The target was a UspA domain-containing protein from Secundilactobacillus, and the binder was a minibinder of 81 residues.

Target sequence: MPEQGNYVVVAMENTKNANRIFKYAIELAEERHKAVYGIYVIDTVQNLPYDEDQWETWIETQEALGTFNMQRHSEMAAEADIRFIWSVMYGDPVRKIARFANLDNVCHLVMGAYGERHLAMDLLGHKVPEILSHVRENVTLVH

Starting binder sequence: QEIDEADIEALIDELIEELRENGFVSFMAPFKDKDGDIFFFDPIFGANLDDDEDLEFAREMLRELIEDSIEDYEEFKERRR

The predicted pose of the binder on its target:
């Protein structure tokens, strides 16, 4: 069946592989004549500091990192003539990524493939199997 | 109070104008941790808006983000009744 949605969703991480994951999403969208929606989920379920006095500073740091990376990615998308929107959001990455990947106007999910051998530094990769169990669209895992 | 569709569209109109000026916007939204405690954080939404297609594109996803936040808040209220 032909693909129906207008968006490729890319789930972004603040890791050294972020640019490679994003470039793959841009290339896929270019090939399919689609736009890209980048999402960055600040994991407030597992990663909030134990000390509540540190939450505001931690949140501000995560927002600044996410916003900075997304604005850089927006420049890359513009250079490729790809329409790009993005969000920095909060919550459980599994639920948020699955919600947006399952929207009727989404045709594909792109995300990083970090297995257990990268576990110490890659929290989203540890969640990949659970995310896949909830997503109804085609998924590309970028290594 | 309950938020109806007209209120959501009015909020989106305001956010779209700010998006045009600044390239990104935020709004206060509830989030839950693993223990079910609710907190309020400001998701951020960004886009480059060059024409009407880009505007409609941005509105679709901004609406979904707002609705996601409302659903989280409504779920929290049900638990605290």
């Amino acid at each position: 069946m032909p693909e129906q949605g207008n968006y490729v969703v890319v789930a972004m991480e603040n890791t050294k592989n972020a640019n490679r994951i994003f470039k793959y999403a841009i290339e896929l969208a270019e090939e399919r004549h689609k736009a890209v929606y980048g999402i960055y989920v600040i994991d407030t379920v597992q990663n909030l500091p134990y000390d509540e006095d540190q939450w505001e500073t931690w949140i501000e740091t995560q927002e600044a990192l996410g916003t900075f990376n997304m604005q850089r990615h927006s420049e890359m998308a513009a250079e490729a003539d790809i329409r790009f929107i993005w969000s920095v959001m909060y919550g459980d990455p599994v639920r948020k990524i699955a919600r947006f990947a399952n929207l009727d106007n989404v045709c594909h999910l792109v995300m990083g493939a970090y297995g257990e051998r990268h576990l110490a530094m890659d929290l989203l990769g540890h969640k990949v199997p659970e995310i896949l169990s909830h997503v109804r669209e085609n998924v590309t895992l970028v290594h | 109070q309950e938020i109806d569709e007209a209120d959501i569209e009015a909020l989106i109109d305001e956010l779209i104008e700010e998006l045009r000026e600044n390239g990104f916007v935020s709004f206060m939204a509830p989030f839950k941790d693993k223990d079910g405690d609710i907190f309020f954080f400001d998701p951020i939404f960004g886009a480059n808006l060059d024409d009407d297609e880009d505007l409609e594109f941005a509105r679709e996803m901004l609406r979904e983000l707002i609705e996601d936040s409302i659903e989280d808040y409504e779920e929290f209220k049900e638990r605290r009744r």

Every structure and every effect described here was computed by a structural model, not measured; the effects are likely, but remain unverified.

The first variant carried a single change, F41V, on the third strand of the binder. In the starting design, which served as the first parent, Phe41 packed against Thr44, Ile59 and Tyr90 of the target. With valine in its place, the variant was more likely to bind, by the model, and it became the new parent. Val41 kept only the contact with Tyr90, while the binder's Phe31 now reached Thr44. The smaller side chain perhaps fitted more easily beside the tyrosine ring, so that losing two contacts cost little.

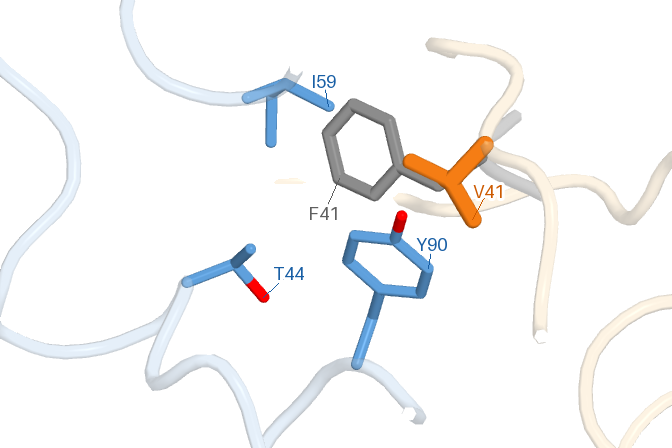
Close-up of F41V, with the old side chain in gray, the new one in orange and the target's Thr44, Ile59 and Tyr90 in blue. Throughout, dashed lines are the polar contacts of just the one model drawn; the discussion ignores those that don't recur across predictions.

The next variant combined D54E and E60P, both on the second helix of the binder. Asp54 packed on the target's Arg83 and formed a salt bridge with it, and Glu60 hydrogen-bonded to the target's Asn105. Predicted binding was unchanged, and the parent was kept. Glu54 only grazed Arg83 and Pro60 only grazed Asn105. Glutamate has the same charge as aspartate but a longer side chain, which may have placed that charge less well; evidently neither contact was decisive in the model.

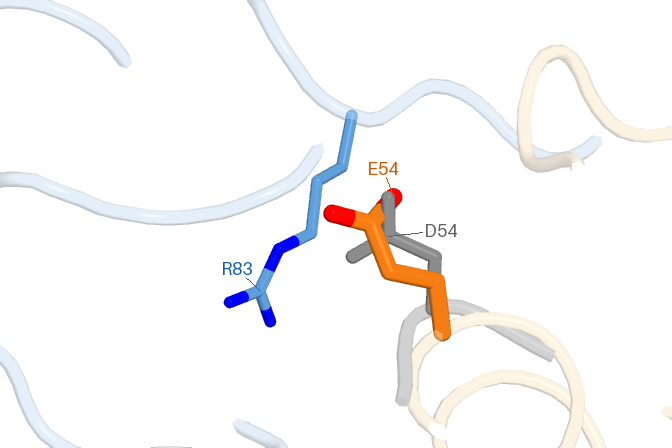
Close-up of D54E, with the target's Arg83.

Two distant positions changed together in the variant with G46M and D68Y. Gly46, on the fourth strand, paired with the target's Trp86 through a backbone-to-backbone hydrogen bond. Asp68, on the second helix, made salt bridges with Lys96 and Arg99 of the target and also packed on Phe100. The variant was far inferior to the parent by the score and was dropped. The pairing at Trp86 was gone, Met46 made only slight contact with Ile85, and Tyr68 kept just Arg99. Tyrosine has no negative charge to offer a basic patch, which probably contributed, but the two changes cannot be separated.

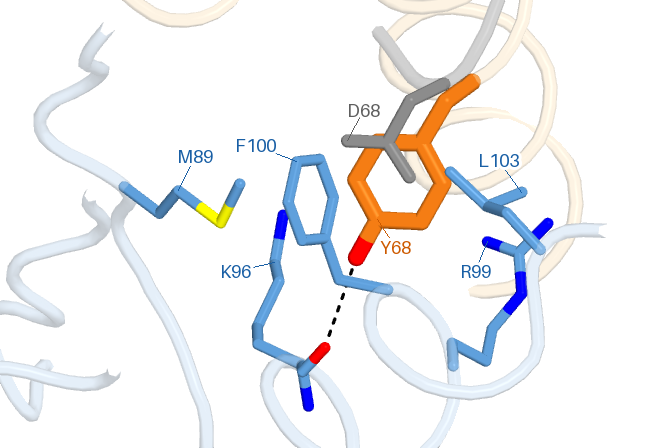
Close-up of D68Y, with the old binder laid onto the new pose and the target's Met89, Lys96, Arg99, Phe100 and Leu103.

The same two positions were altered again, this time as G46V and D68G. The parent still had the backbone pairing of Gly46 with Trp86 and the salt bridges from Asp68 to Lys96 and Arg99. Predicted affinity decreased, though less severely than in the previous variant, and the parent stood. The binder shifted on the target, the pairing at Trp86 was lost, and Gly68 was left with only faint contact with Lys96 and Arg99. Glycine has no side chain with which to answer those positive charges, a likely part of the loss, although Val46 may have mattered as much.

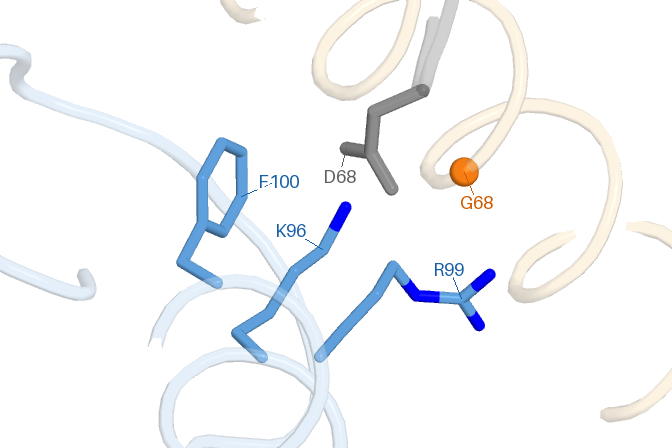
Close-up of D68G, with the target's Lys96, Arg99 and Phe100.

D35K was a change in a loop of the binder, at a residue with no steady contact with the target. Predicted affinity stayed level with that of the parent, which was retained. Lys35 did gain a salt bridge with the target's Glu52, as its opposite charge would allow. The likeliest reading is that a charge pair at this spot added little to an interface held mainly elsewhere.

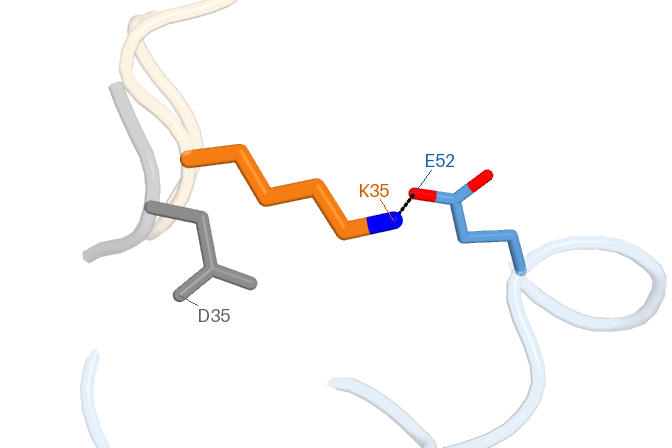
Close-up of D35K, with the target's Glu52.

F24M replaced an aromatic residue on the first strand of the binder, where Phe24 packed on the target's Trp86. The variant was neither superior nor inferior to the parent by the score, so Phe24 remained. Met24 still covered Trp86 and also reached Thr67 and Gln71, whereas the binder's Asn48 lost its contacts with Phe84. Both side chains are large and nonpolar, which probably explains why one could stand in for the other.

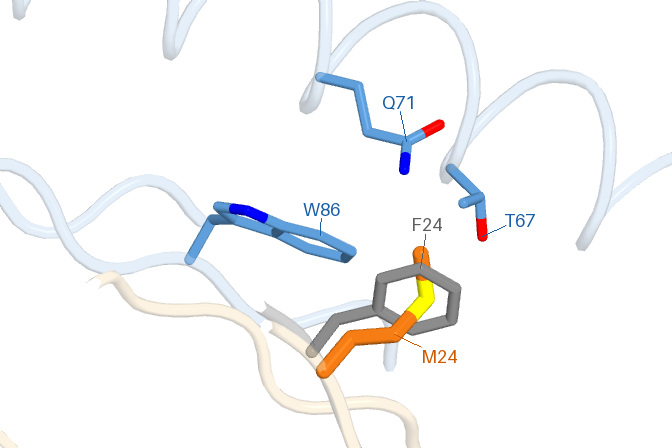
Close-up of F24M, with the target's Thr67, Gln71 and Trp86.

The following variant joined V41P, on the third strand, with N48D, in a loop. Val41 packed on Tyr90. The side chain of Asn48 hydrogen-bonded to the target's backbone at Ile82 and Phe84, and its own backbone paired with that of Phe84. Despite the number of bonds at stake, predicted binding was unchanged, and neither change was carried forward. Pro41 touched Ile59 as well as Tyr90, while Asp48 had no steady contact left. The binder's Asp51 and Glu53 formed salt bridges with the target's Arg83, which may have offset the loss.

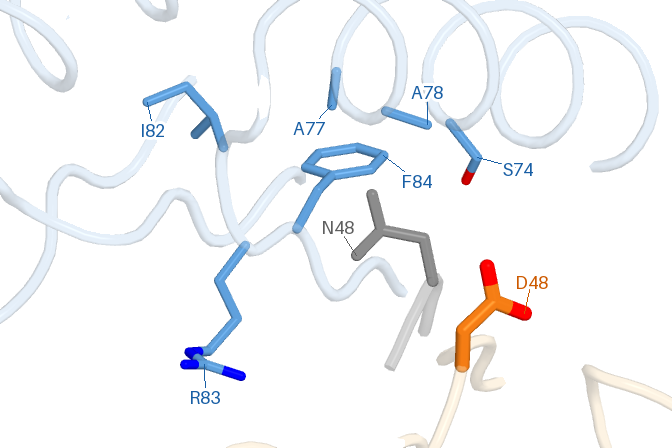
Close-up of N48D, with the target's Ser74, Ala77, Ala78, Ile82, Arg83 and Phe84.

Two loop residues were replaced in the variant with D42E and A47N. The backbone of Asp42 hydrogen-bonded to Tyr90, while its side chain lay close to the like-charged Glu63 of the target. Ala47 packed on Ile85. The variant was less likely to bind, by the model, and the parent was kept. Yet Glu42 retained both the hydrogen bond and the unfavorable neighbor, and Asn47 still packed on Ile85. The contacts at these two positions therefore do not explain the result; a polar side chain against an isoleucine is one possible cost.

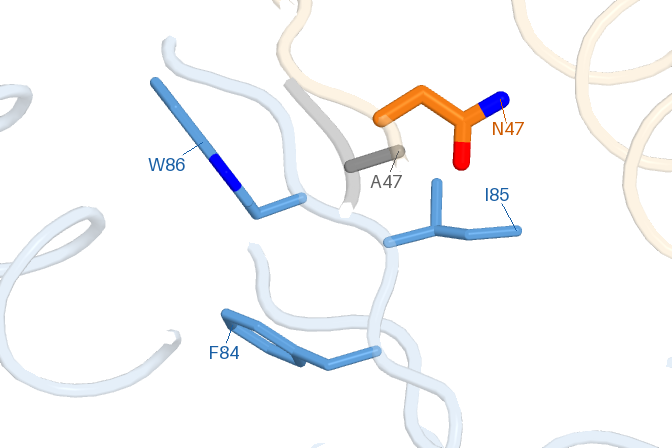
Close-up of A47N, with the target's Phe84, Ile85 and Trp86.

A47Y tested the same loop position alone, again starting from an alanine that packed on Ile85. By the score this variant, too, was inferior to the parent, which stayed in place. Tyr47 still packed on Ile85, but on the second helix the binder's Met61 lost its contact with Tyr7 of the target. Since the contact at the site itself survived, the bulk of the tyrosine is the more probable problem: a large ring may have needed room that alanine did not.

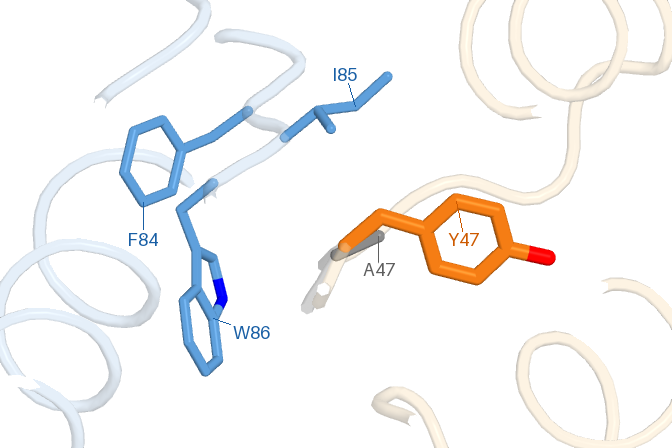
Close-up of A47Y, with the target's Phe84, Ile85 and Trp86.

The second helix was altered at two positions by E60A and E64H. Glu60 hydrogen-bonded to Asn105; Glu64 made a salt bridge with Arg99 and packed on Leu103. The model placed the variant on a par with the parent, and both glutamates were retained. Ala60 had no steady contact, and His64 kept Leu103 but not the salt bridge. New salt bridges from the binder's Asp51 and Glu53 to Arg83 may have compensated for the charge pairing lost at Arg99.

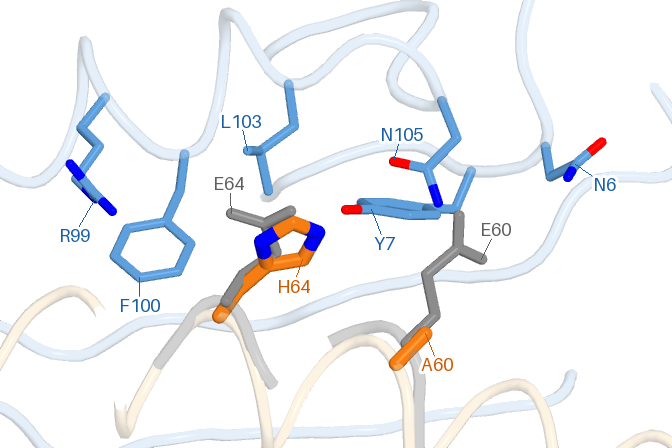
Close-up of E64H and E60A, with the target's Asn6, Tyr7, Arg99, Phe100, Leu103 and Asn105.

I44L and D68E were both conservative changes. Ile44, on the fourth strand, packed on Glu63, Trp86 and Val88 of the target and paired with Val88 through the backbone. Asp68 held its salt bridges with Lys96 and Arg99. Even so, the pair was predicted to impair binding severely, and the parent was retained. Glu68 kept both salt bridges and added one with Arg95, so lost charge cannot be the cause. Leu44 kept its backbone pairing but no longer touched Trp86, and this poorer fit of a differently shaped side chain may have contributed.

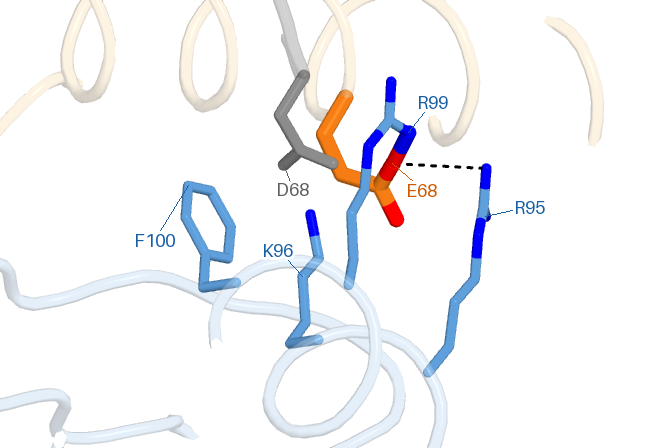
Close-up of D68E, with the target's Arg95, Lys96, Arg99 and Phe100.

Two phenylalanines on neighboring strands became tryptophans in the variant with F39W and F45W. Phe39 packed on the target's Trp55 and Ile59, and Phe45 on Ile85. Predicted affinity fell sharply, and neither tryptophan was kept. Trp39 held on to Trp55 alone, Trp45 merely skimmed Trp86 and Ser87, and the adjacent Ile44 lost its contact with Glu63. The larger ring systems probably fitted poorly, though the model does not show which of them did more harm.

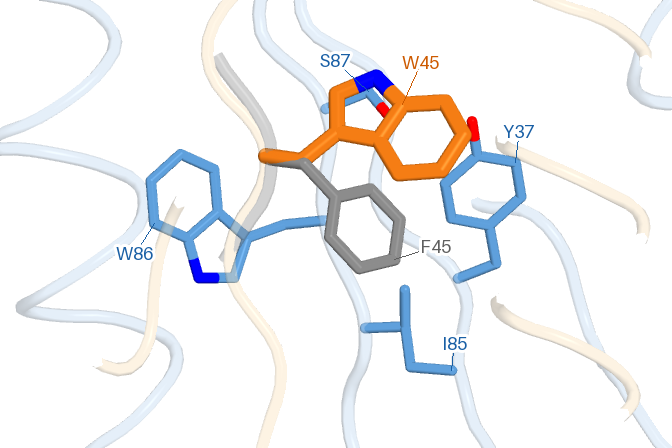
Close-up of F45W, with the target's Tyr37, Ile85, Trp86 and Ser87.

N48V and E60S came together next, at a loop residue and a helix residue. In the parent, Asn48 hydrogen-bonded to the target's backbone at Ile82 and Phe84, and Glu60 to Asn105. Once more predicted binding was essentially unchanged, and the parent survived. Val48 lightly touched Ser74 and Phe84, and Ser60 had no steady contact. Valine cannot form side-chain hydrogen bonds, but Asp51 and Glu53 again paired with the positively charged Arg83, perhaps making up for the loss.

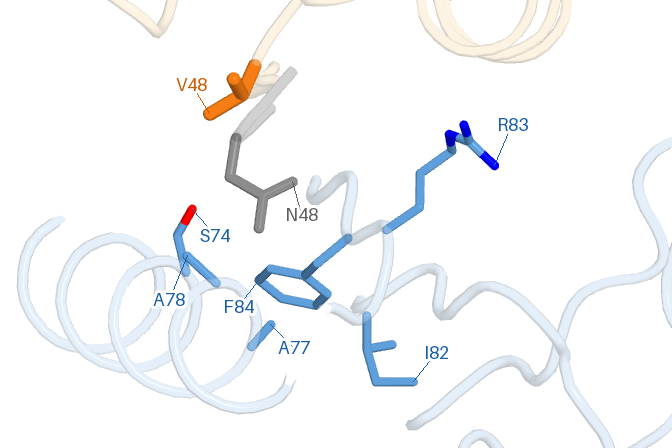
Close-up of N48V, with the target's Ser74, Ala77, Ala78, Ile82, Arg83 and Phe84.

D42N and D68S each removed a negative charge from the binder. Asp42 sat near the target's Glu63 and hydrogen-bonded through its backbone to Tyr90, while Asp68 formed salt bridges with Lys96 and Arg99. The variant was superior to the parent by the score and replaced it, with both changes carried forward. Asn42 made only light contact with Glu63 and Tyr90. Ser68 hydrogen-bonded to Lys96 through both its backbone and its side chain, and packed on Arg99. Relief of the repulsion between Asp42 and Glu63 is a plausible source of the gain, but the share of each change is unknown.

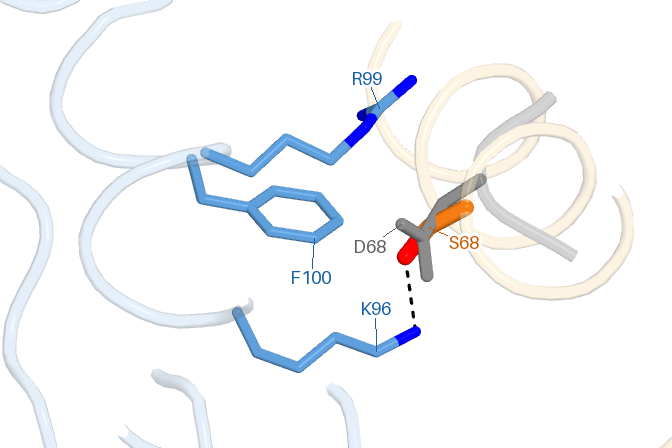
Close-up of D68S, with the target's Lys96, Arg99 and Phe100.

Next came Q1F, at the very start of the chain, and F39R, on the third strand. In the new parent neither Gln1 nor Phe39 had a steady contact with the target. The variant was no more and no less likely to bind, by the model, and the parent was kept. Phe1 remained without contact, whereas Arg39 formed a salt bridge with Glu52 and packed on Trp55. As with Lys35 earlier, a favorable charge pair with Glu52 brought no predicted gain, perhaps because it lay at the margin of the interface.

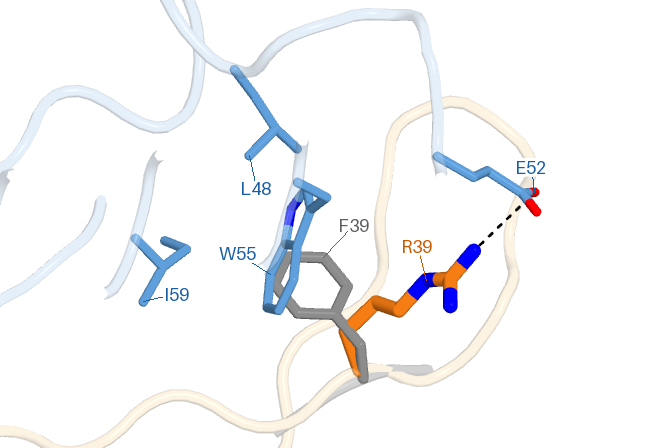
Close-up of F39R, with the target's Leu48, Glu52, Trp55 and Ile59.

F31L and F45V made two strand residues of the binder smaller. Phe31 had no steady contact in the parent, and Phe45 packed on Ile85. Predicted binding was improved, and Leu31 and Val45 both entered the new parent. Val45 itself only brushed Trp86 and Ser87, but the backbones of Glu53 and Asp54 now hydrogen-bonded to Tyr7, and Asp51 packed on Arg83. A less bulky residue at position 45 may have let the binder settle closer there. Leu31 made no steady contact, so its part remains unexplained.

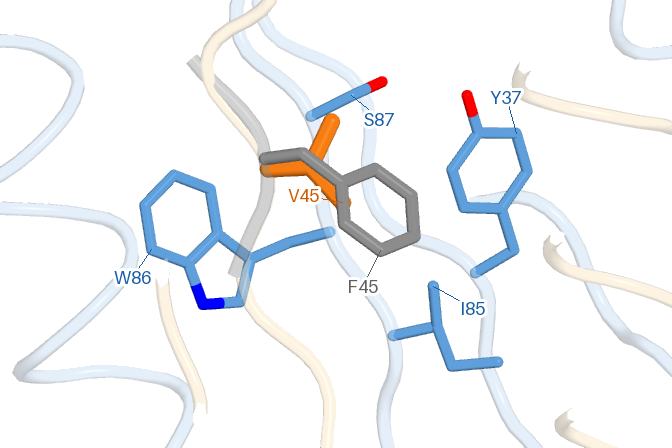
Close-up of F45V, with the target's Tyr37, Ile85, Trp86 and Ser87.

V45Y returned an aromatic ring to position 45, where Val45 had made only light contact with Trp86 and Ser87. The change was predicted to impair binding strongly, and valine stayed. Locally, Tyr45 looked better connected: it packed on Trp86 and paired with it through the backbone. Its neighbors suffered, however, as Phe24 lost Thr67 and Trp86, and Ile44 lost Glu63. The added bulk probably displaced side chains that had already been well placed.

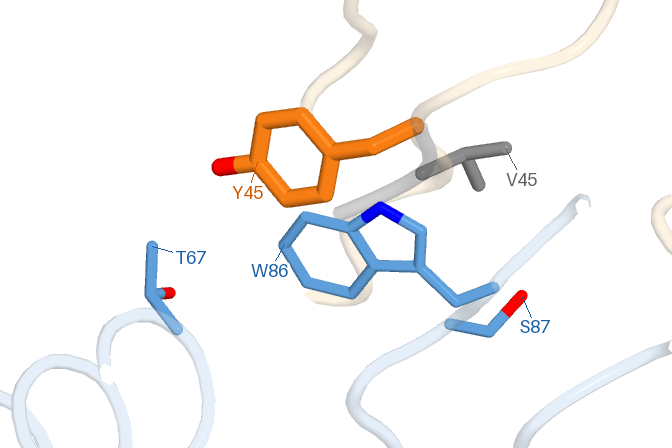
Close-up of V45Y, with the target's Thr67, Trp86 and Ser87.

L65K and E71R placed two positive charges on the second helix. Leu65 packed on Met89 and Phe100 of the target, and Glu71 formed a salt bridge with Arg99. The variant was much less likely to bind, by the model, and the parent was retained. Lys65 reached Ser87 and Phe100 and hydrogen-bonded to the backbone of Val88, but Arg71 now faced Arg95 and Arg99. Repulsion between like charges is the likely reason for at least part of the loss; the effect of Lys65 was not isolated.

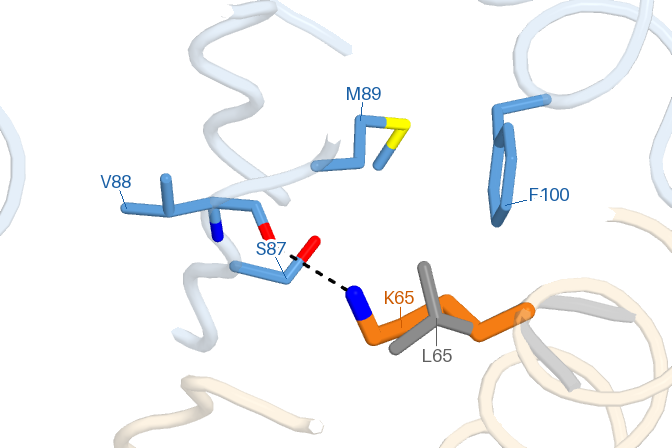
Close-up of L65K, with the target's Ser87, Val88, Met89 and Phe100.

The best design overall was therefore the last parent, which carried F31L, F41V, D42N, F45V and D68S and was far superior to the starting design by the score.

Final binder sequence: QEIDEADIEALIDELIEELRENGFVSFMAPLKDKDGDIFFVNPIVGANLDDDEDLEFAREMLRELIESSIEDYEEFKERRR

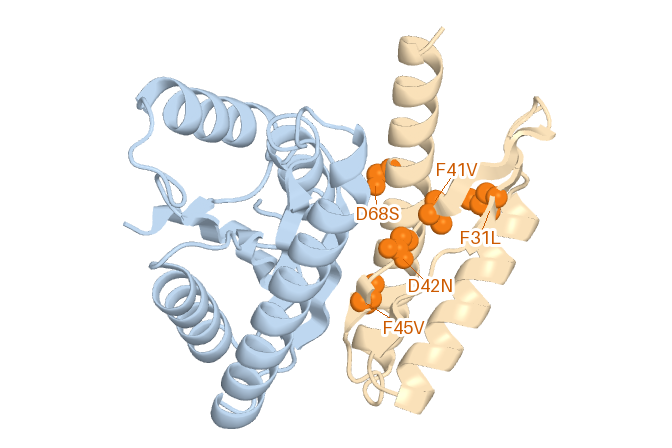
The whole final complex, with the target in pale blue, the binder in pale orange and the side chains that differ from the start as orange spheres.

Taken together, the predictions favored a binder that met this target in two ways. Along its fourth strand, it needed compact residues beside the target's strand from Ile85 to Tyr90. Ile44 and Gly46 paired there through their backbones, and every variant that altered either one fared worse, though always alongside a second change. Position 47 favored alanine, with tyrosine clearly poorer on its own. Position 45 favored valine over tyrosine, and tryptophan also appeared in a losing pair. Nearby, position 41 favored valine over phenylalanine, and position 24 accepted either phenylalanine or methionine against Trp86.

Along the second helix and the loop before it, the binder needed acidic side chains facing Arg83, Arg95, Lys96 and Arg99, with nonpolar ones such as Leu65 between them. Asp51, Glu53, Glu64, Glu71, Asp72 and Glu75 filled the acidic role in the final model, although the pair containing His64 showed that one such contact could be spared. Position 68 was subtler: serine appeared in a winning pair, whereas glycine, tyrosine and glutamate each appeared in losing ones. Near Glu63, neutral Asn42 was favored over aspartate, with the doubt that it arrived together with Ser68.

Positions 35, 48 and 60 tolerated the replacements tried, so they offered little leverage. The predictions advised most strongly against bulky rings at positions 45 and 47, and they cautioned against positive charge facing the target's arginines and against disturbing the backbone pairing at Trp86.